The starting design was a 77-residue minibinder whose second and third helices lay against the target, an ArnR1-like winged helix-turn-helix domain-containing protein from Sulfolobaceae. All structures and binding changes here came from a computational model, and none was measured.

Target sequence: MSRKRNRMEIIANILEECKGGIKKTRLMYKTNLSYRLFCKYTRLLEKKGLITFVDNEYRLTAKGYDYLNRVKEYINLLKKLKEMRESLEDLKDEKQLIKR

Starting binder sequence: SPLDKYSPEDRREARRIFRRMRAAIPNSELPDRAMRATYRLYKAGRVSFDVWMIIFEHVDAFMDEMAEAAANGKEPQ

A model of the two together, with the target as the first chain:
Amino acid sequence: MSRKRNRMEIIANILEECKGGIKKTRLMYKTNLSYRLFCKYTRLLEKKGLITFVDNEYRLTAKGYDYLNRVKEYINLLKKLKEMRESLEDLKDEKQLIKR
Amino acid sequence: SPLDKYSPEDRREARRIFRRMRAAIPNSELPDRAMRATYRLYKAGRVSFDVWMIIFEHVDAFMDEMAEAAANGKEPQ
């Protein structure tokens, strides 16, 4: 991943890694988050009931699984829209050339 | 304990390294810098894979400590 992730992508990454249970250092490492952002996101996701911390691991809750599935679908749709927009760029450039 | 599976030698070395990091690095920066520095030591061949994993366990325990302090109204430094 070379581009900067948006908030929704970061949340999806965290939830995905929590599926099988994961320790704090592993989660922080695999999601490539600074300690400050790691604390911010994990605190938020716990408060929302999407992850839980038991037996020294973060784990995905049932609510978290449902949210992760929906957010992955949303991200995939956004990717599809971007690809469709890019495929139309040639015609857009021609329209700009006609302008005045 | 998650450390019981590791050799006493590796546990001693990891503890020594982490204590030096804990003494030298502010609490608010410690997980970031300790994890990065330990990975670099592993890549350079200066610590074993097991020592690397043990230091990560110490960082885990540190982050648990900080989370408990924050829940009790104390801030990481």

On the binder's helix 2, P31 rested against target M28 and Y35, D32 lay along target S34 and Y35 and hydrogen-bonded to the Y35 backbone, and M35 reached target T25, M28 and Y29. On helix 3, F56, V59 and M63 surrounded target T25, with F56 extending to target R26 and M63 to target K24 and Y35. Binder E57 and D64 formed salt bridges with target K23 and K24, respectively, while binder D60 hydrogen-bonded to target T25 and to the backbone of K24 and T25.

Each candidate carried one swap in the binder and was compared with the parent sequence, the best design up to that point.

Binding-wise, the P31L variant was predicted to be severely impaired. The proline had fitted against target M28 and Y35, but with leucine the model could not place the binder reliably. Proline is compact and stiffens the backbone, so the longer, more flexible leucine may have crowded that patch or unsettled helix 2.

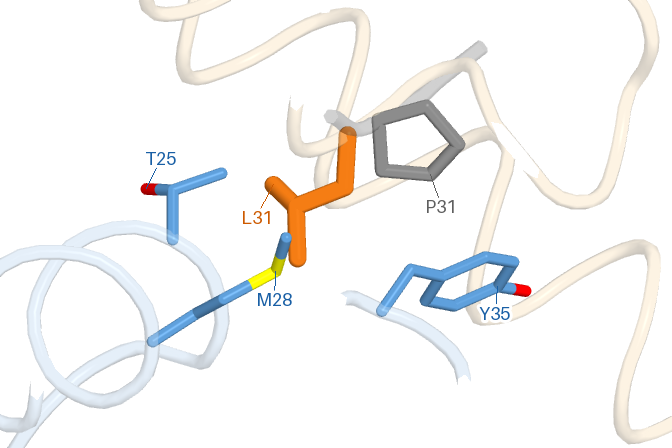
P31L beside target T25, M28 and Y35, with the old side chain gray, the new one orange and the target's residues blue. Here and below, any dashes link polar atoms that lie close in one sampled model; some don't hold up in repeat predictions, and the text doesn't count them.

The model said D64Y greatly weakened the interface. The aspartate on helix 3 had paired with target K24, and the tyrosine variant had no trustworthy bound arrangement. A bulky, neutral ring cannot form that salt bridge, which plausibly contributed.

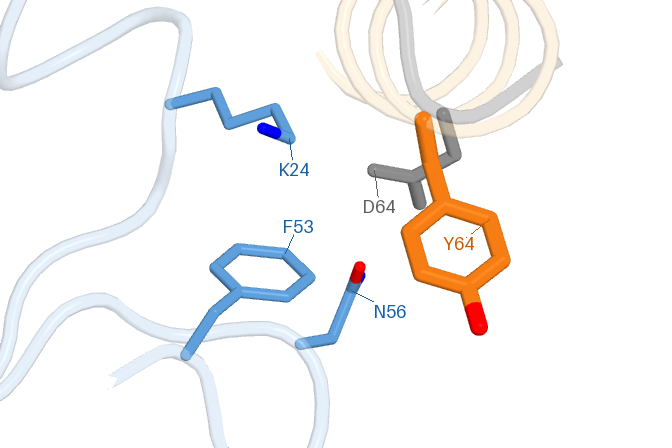
D64Y with target K24, F53 and N56.

D60Q on the binder sent predicted binding far below that of the parent sequence. The aspartate had sat against target K23 and T25, hydrogen-bonding to T25 and the K24 and T25 backbone. The variant's placement was uncertain. Glutamine can still hydrogen-bond, but it is longer and uncharged, probably a poor match for close backbone contacts amid basic residues.

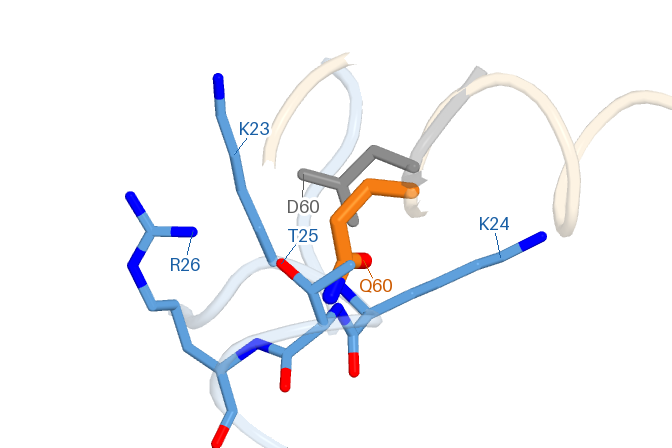
D60Q with target K23, K24, T25 and R26.

Grafting R36K onto the parent sequence improved its predicted grip on the target. Neither arginine nor lysine at this helix 2 position made a lasting contact with the target, and both are positively charged, so the contacts did not explain the gain. R36K became part of the parent sequence.

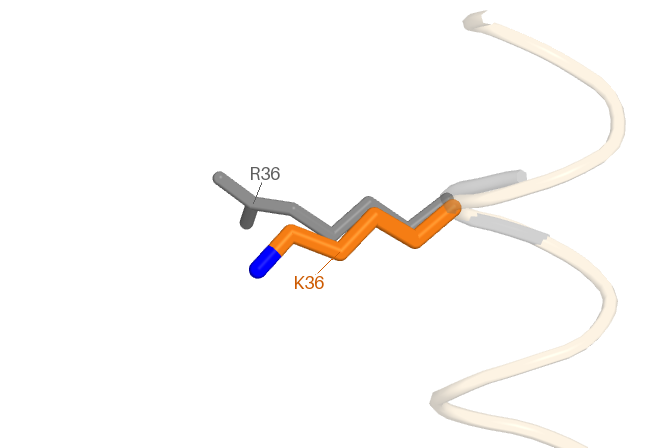
R36K, with no target residue close enough to be drawn.

In predicted binding, the F56N variant was about unchanged. The phenylalanine had covered target T25 and R26, whereas asparagine only grazed T25 and Y29. Elsewhere, binder M35 and W52 gained hydrogen bonds with target Y29, and binder M63 reached target M28. Binder P31 lost M28, and the parent's salt bridges from binder E57 and D60 to target R26 disappeared. These gains and losses may have balanced out. The parent sequence kept F56.

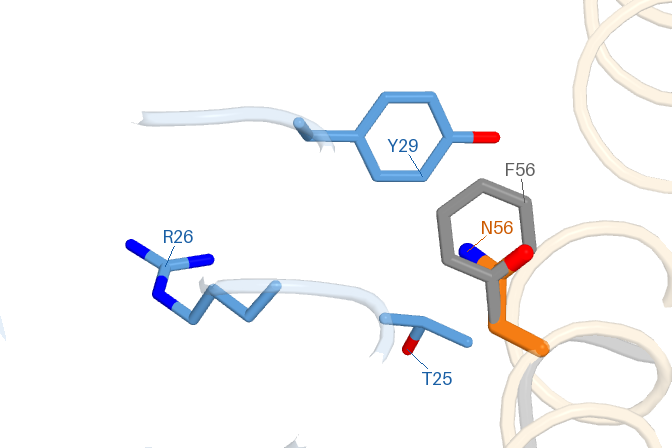
F56N with target T25, R26 and Y29.

According to the model, H58D weakened the interface sharply. Neither residue at this helix 3 position engaged the target steadily, yet neighboring contacts shifted. Binder F56 and E57 let go of target R26, binder D60 left target K23 and formed a salt bridge with K24, and binder M63 met target F38. An extra negative charge among the binder's own E57 and D60 may have disturbed the helix.

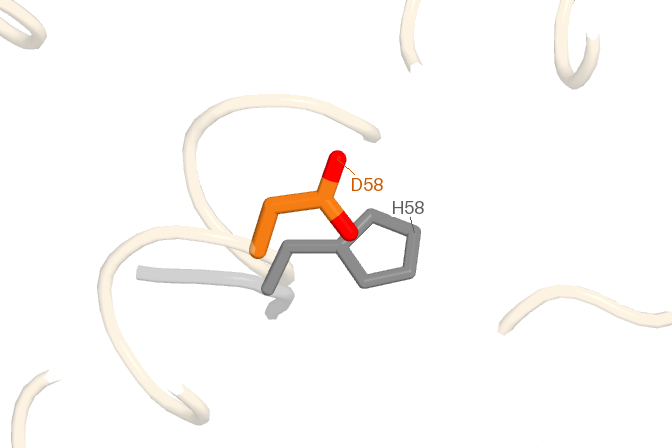
H58D, with no target residue near enough to show.

With V47I on the binder, computed binding was far down against the parent sequence. This loop position had no persistent target contact with either side chain. Binder M63 gained target F38, but binder E57 and D60 lost their salt bridges to target R26, and D60 lost its hydrogen bond to target T25. The added methyl group perhaps altered how the binder's helices sat together.

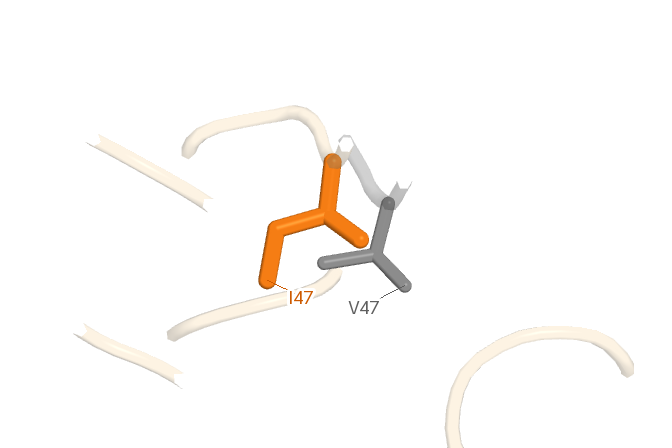
V47I, with no target residue within drawing range.

Grafting P31L onto the parent sequence, which now carried K36, greatly loosened its predicted grip. As before, proline's fit against target M28 and Y35 gave way to a complex the model could not settle. The repeat suggested that this position depended on proline's shape or rigidity, and that hydrophobicity alone was not enough.

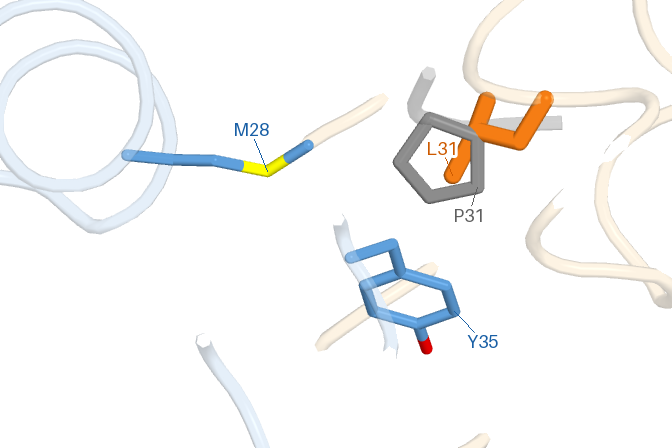
P31L in the R36K background, with target M28 and Y35.

For binding, the A67L variant was computed to be badly impaired. Alanine on helix 3 had only brushed target K24, and leucine left the binding mode unresolved. The larger side chain may have crowded that lysine, which was also the salt-bridge partner of binder D64, one helical turn away.

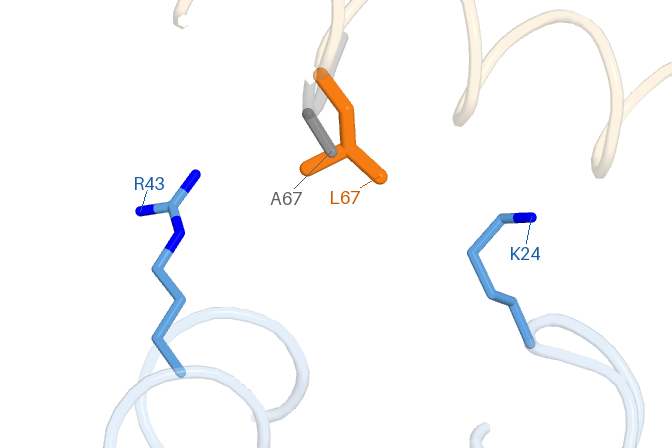
A67L with target K24 and R43.

The model indicated that T38Q weakened the interface drastically. The threonine on helix 2 had made no regular contact with the target, and the glutamine variant could not be positioned with confidence. No lost side-chain contact accounted for this, though a longer polar residue might have disrupted the binder's own packing.

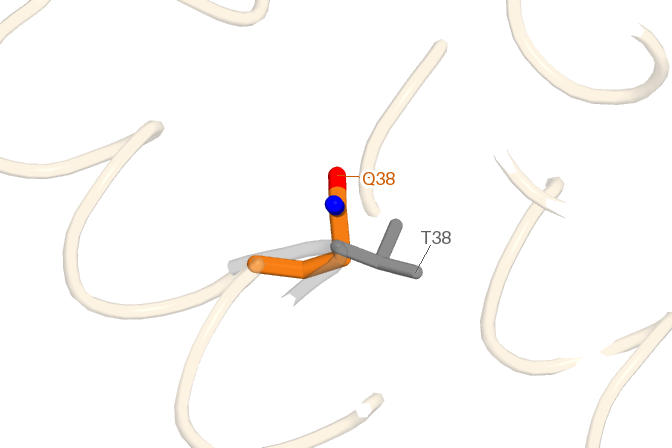
T38Q, with no target residue close enough to appear.

D32E on the binder put predicted binding above that of the parent sequence. Glutamate kept the aspartate's contact with target S34 and its hydrogen bond to the Y35 backbone, although it no longer lay against Y35. Elsewhere, binder K36 gained a hydrogen bond to target N32, binder W52 settled against target Y29, and binder D60 formed a salt bridge with target K24. Binder M35, E57 and D60 gave up contacts with target M28, R26 and K23, respectively. The extra methylene may have let the binder reseat while preserving the backbone bond. D32E joined R36K in the parent sequence.

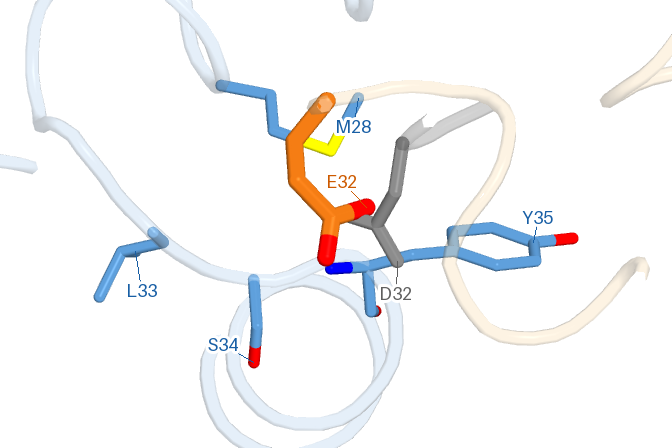
D32E with target M28, L33, S34 and Y35.

Adding D60E to the parent sequence loosened its modelled grip on the target. Glutamate kept the salt bridge to target K24, lay against K24 and T25, and hydrogen-bonded to T25, but it lacked the aspartate's backbone hydrogen bond with K24. Taken with the steeper fall for D60Q in the starting design, this suggested that both negative charge and short reach mattered here.

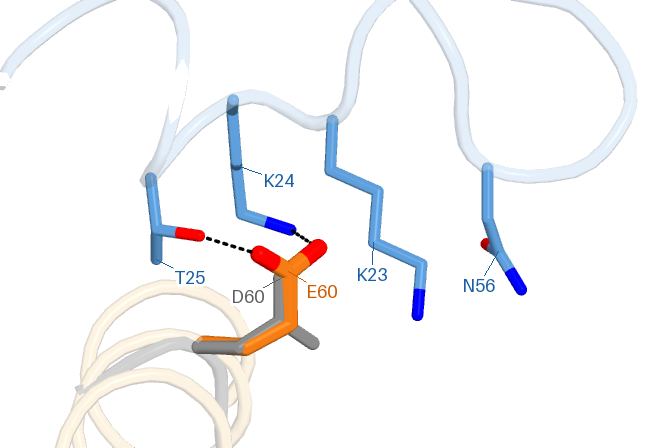
D60E with target K23, K24, T25 and N56.

Binding-wise, the E65A variant was expected to be essentially unchanged. Neither glutamate nor alanine at this helix 3 position held a contact with the target. Both suit a helix, and the charge appeared dispensable. With no clear gain, the parent sequence retained E65.

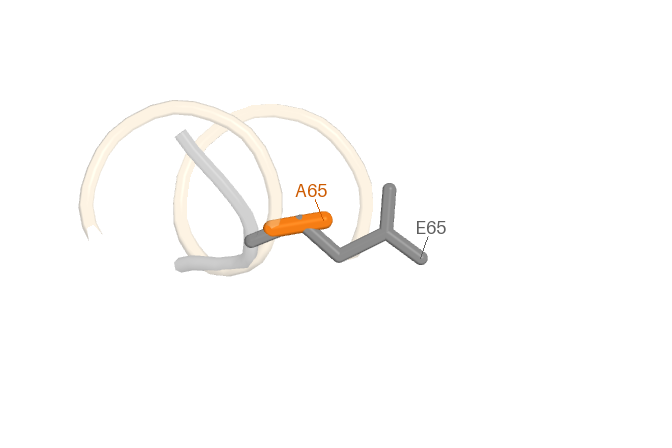
E65A, with no target residue near enough to be drawn.

The model said H58D, now alongside D32E and R36K, again weakened the interface severely. The position still made no stable target contact with either residue, and this time binder M63 lost target M28. Large penalties in both backgrounds, with different contact changes, hinted at a cause within the binder, perhaps aspartate's charge or its poor helix-forming tendency.

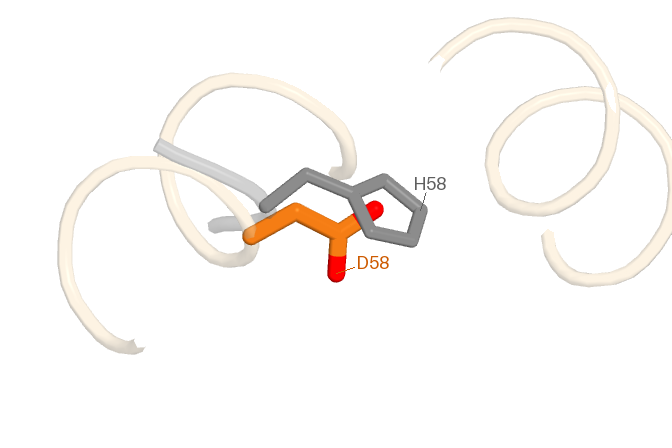
H58D in the D32E/R36K background, with no target residue in range.

W52K on the binder left predicted binding far below that of the parent sequence. The tryptophan on helix 3 had leaned against target Y29, and the lysine variant found no dependable placement. Lysine offers no broad aromatic face and brings positive charge toward an already basic surface, either of which could have been responsible.

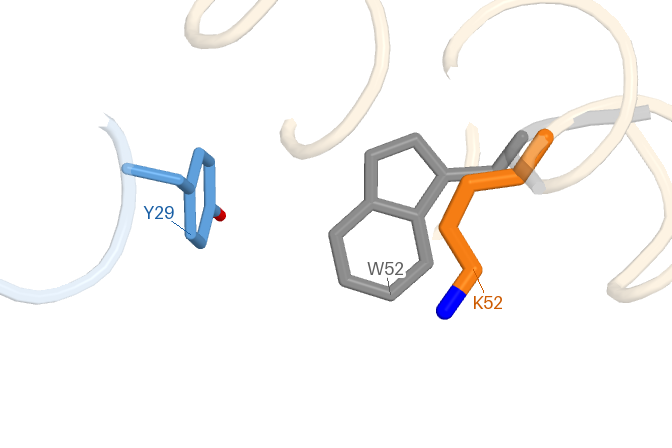
W52K with target Y29.

Introducing M53E into the parent sequence greatly loosened its predicted grip. Methionine on helix 3 had only skimmed target R26, while glutamate formed a salt bridge with it and both touched and hydrogen-bonded to target T25. However, binder K36 lost its hydrogen bond to target N32, and binder M63 lost target M28. The new polar contacts may have pulled the binder out of a better position, a reminder to judge a salt bridge by its effect on the whole interface.

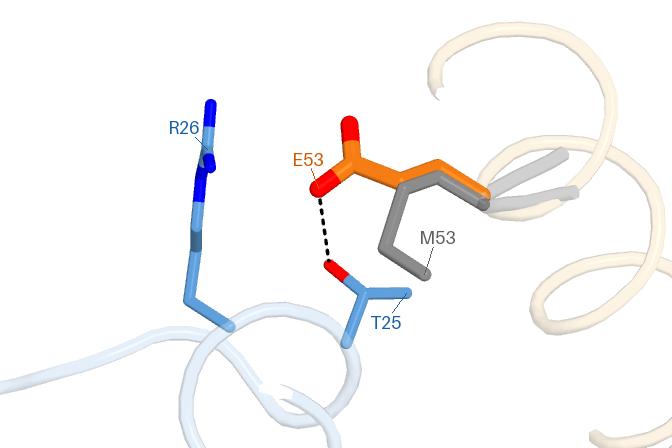
M53E with target T25 and R26.

In computed binding, the I55L variant was heavily impaired. Isoleucine on helix 3 had not been in steady contact with the target, and the leucine variant yielded no reliable complex. The two are the same size but branch differently, so a disturbed fit within the binder was possible. The interface contacts offered no explanation.

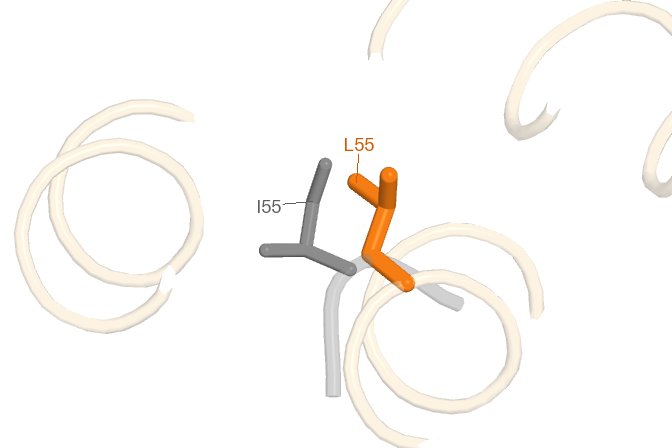
I55L, with no target residue close enough to show.

By the model's account, N27Q weakened the interface substantially. This asparagine, in a binder loop ahead of helix 2, had only glanced off target Y35, and with glutamine the bound orientation was uncertain. So light a contact hardly explained the loss. Asparagine often stabilizes turns, and the longer amide may have failed to do so.

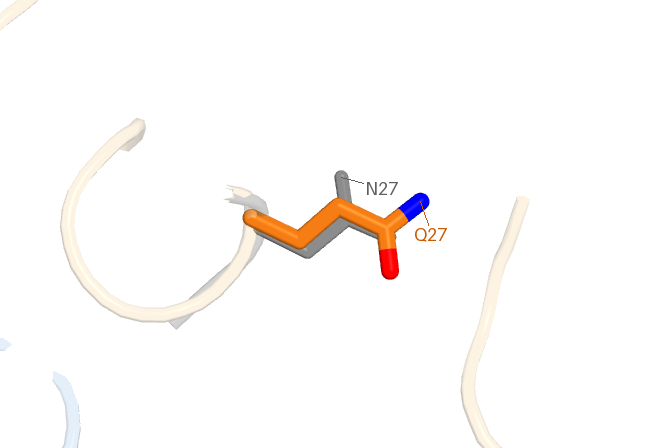
N27Q, with no target residue within drawing distance.

With E57D on the binder, predicted binding was far down relative to the parent sequence. Both glutamate and aspartate made only marginal contact with target K23, so the contacts did not account for the drop. Aspartate's lower helix propensity might have mattered here in helix 3.

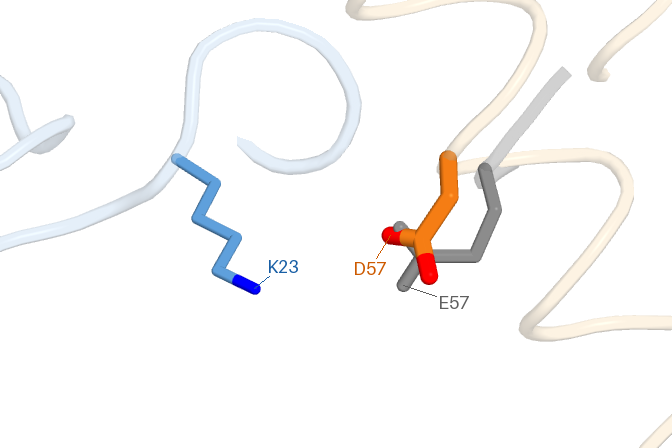
E57D with target K23.

The best design overall was D32E/R36K, which had a confidently modelled interface and was predicted to bind far better than the starting design.

Final binder sequence: SPLDKYSPEDRREARRIFRRMRAAIPNSELPERAMKATYRLYKAGRVSFDVWMIIFEHVDAFMDEMAEAAANGKEPQ

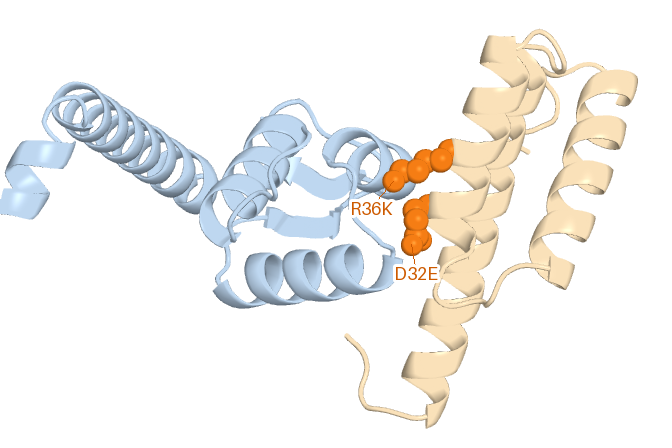
The whole final complex, with the target pale blue, the binder pale orange and the side chains that differ from the start as orange spheres.

The predictions favored a binder that covered the target's T25, M28, Y29, Y35 and F38 with nonpolar side chains. Binder M35, F56, V59, M63 and M66 supplied much of that surface, along with a compact proline at 31 against target M28 and Y35 and an aromatic W52 against target Y29. Of these, P31 and W52 resisted the swaps tried, F56 tolerated asparagine, and the rest went untested.

Around that patch, the model preferred precisely placed polar groups on the binder: a short aspartate at 60 and an acid at 64 for target K24, glutamate at 32 for the target's Y35 backbone, and lysine at 36, which reached target N32 once E32 was present. The predictions argued against bulk at binder positions 31, 64 and 67, a longer side chain at 60, lysine at 52, glutamate at 53 and aspartate at 57 or 58. They also favored leaving binder N27, T38, V47 and I55 alone, since even modest swaps at these positions, which had little or no target contact, carried large predicted costs.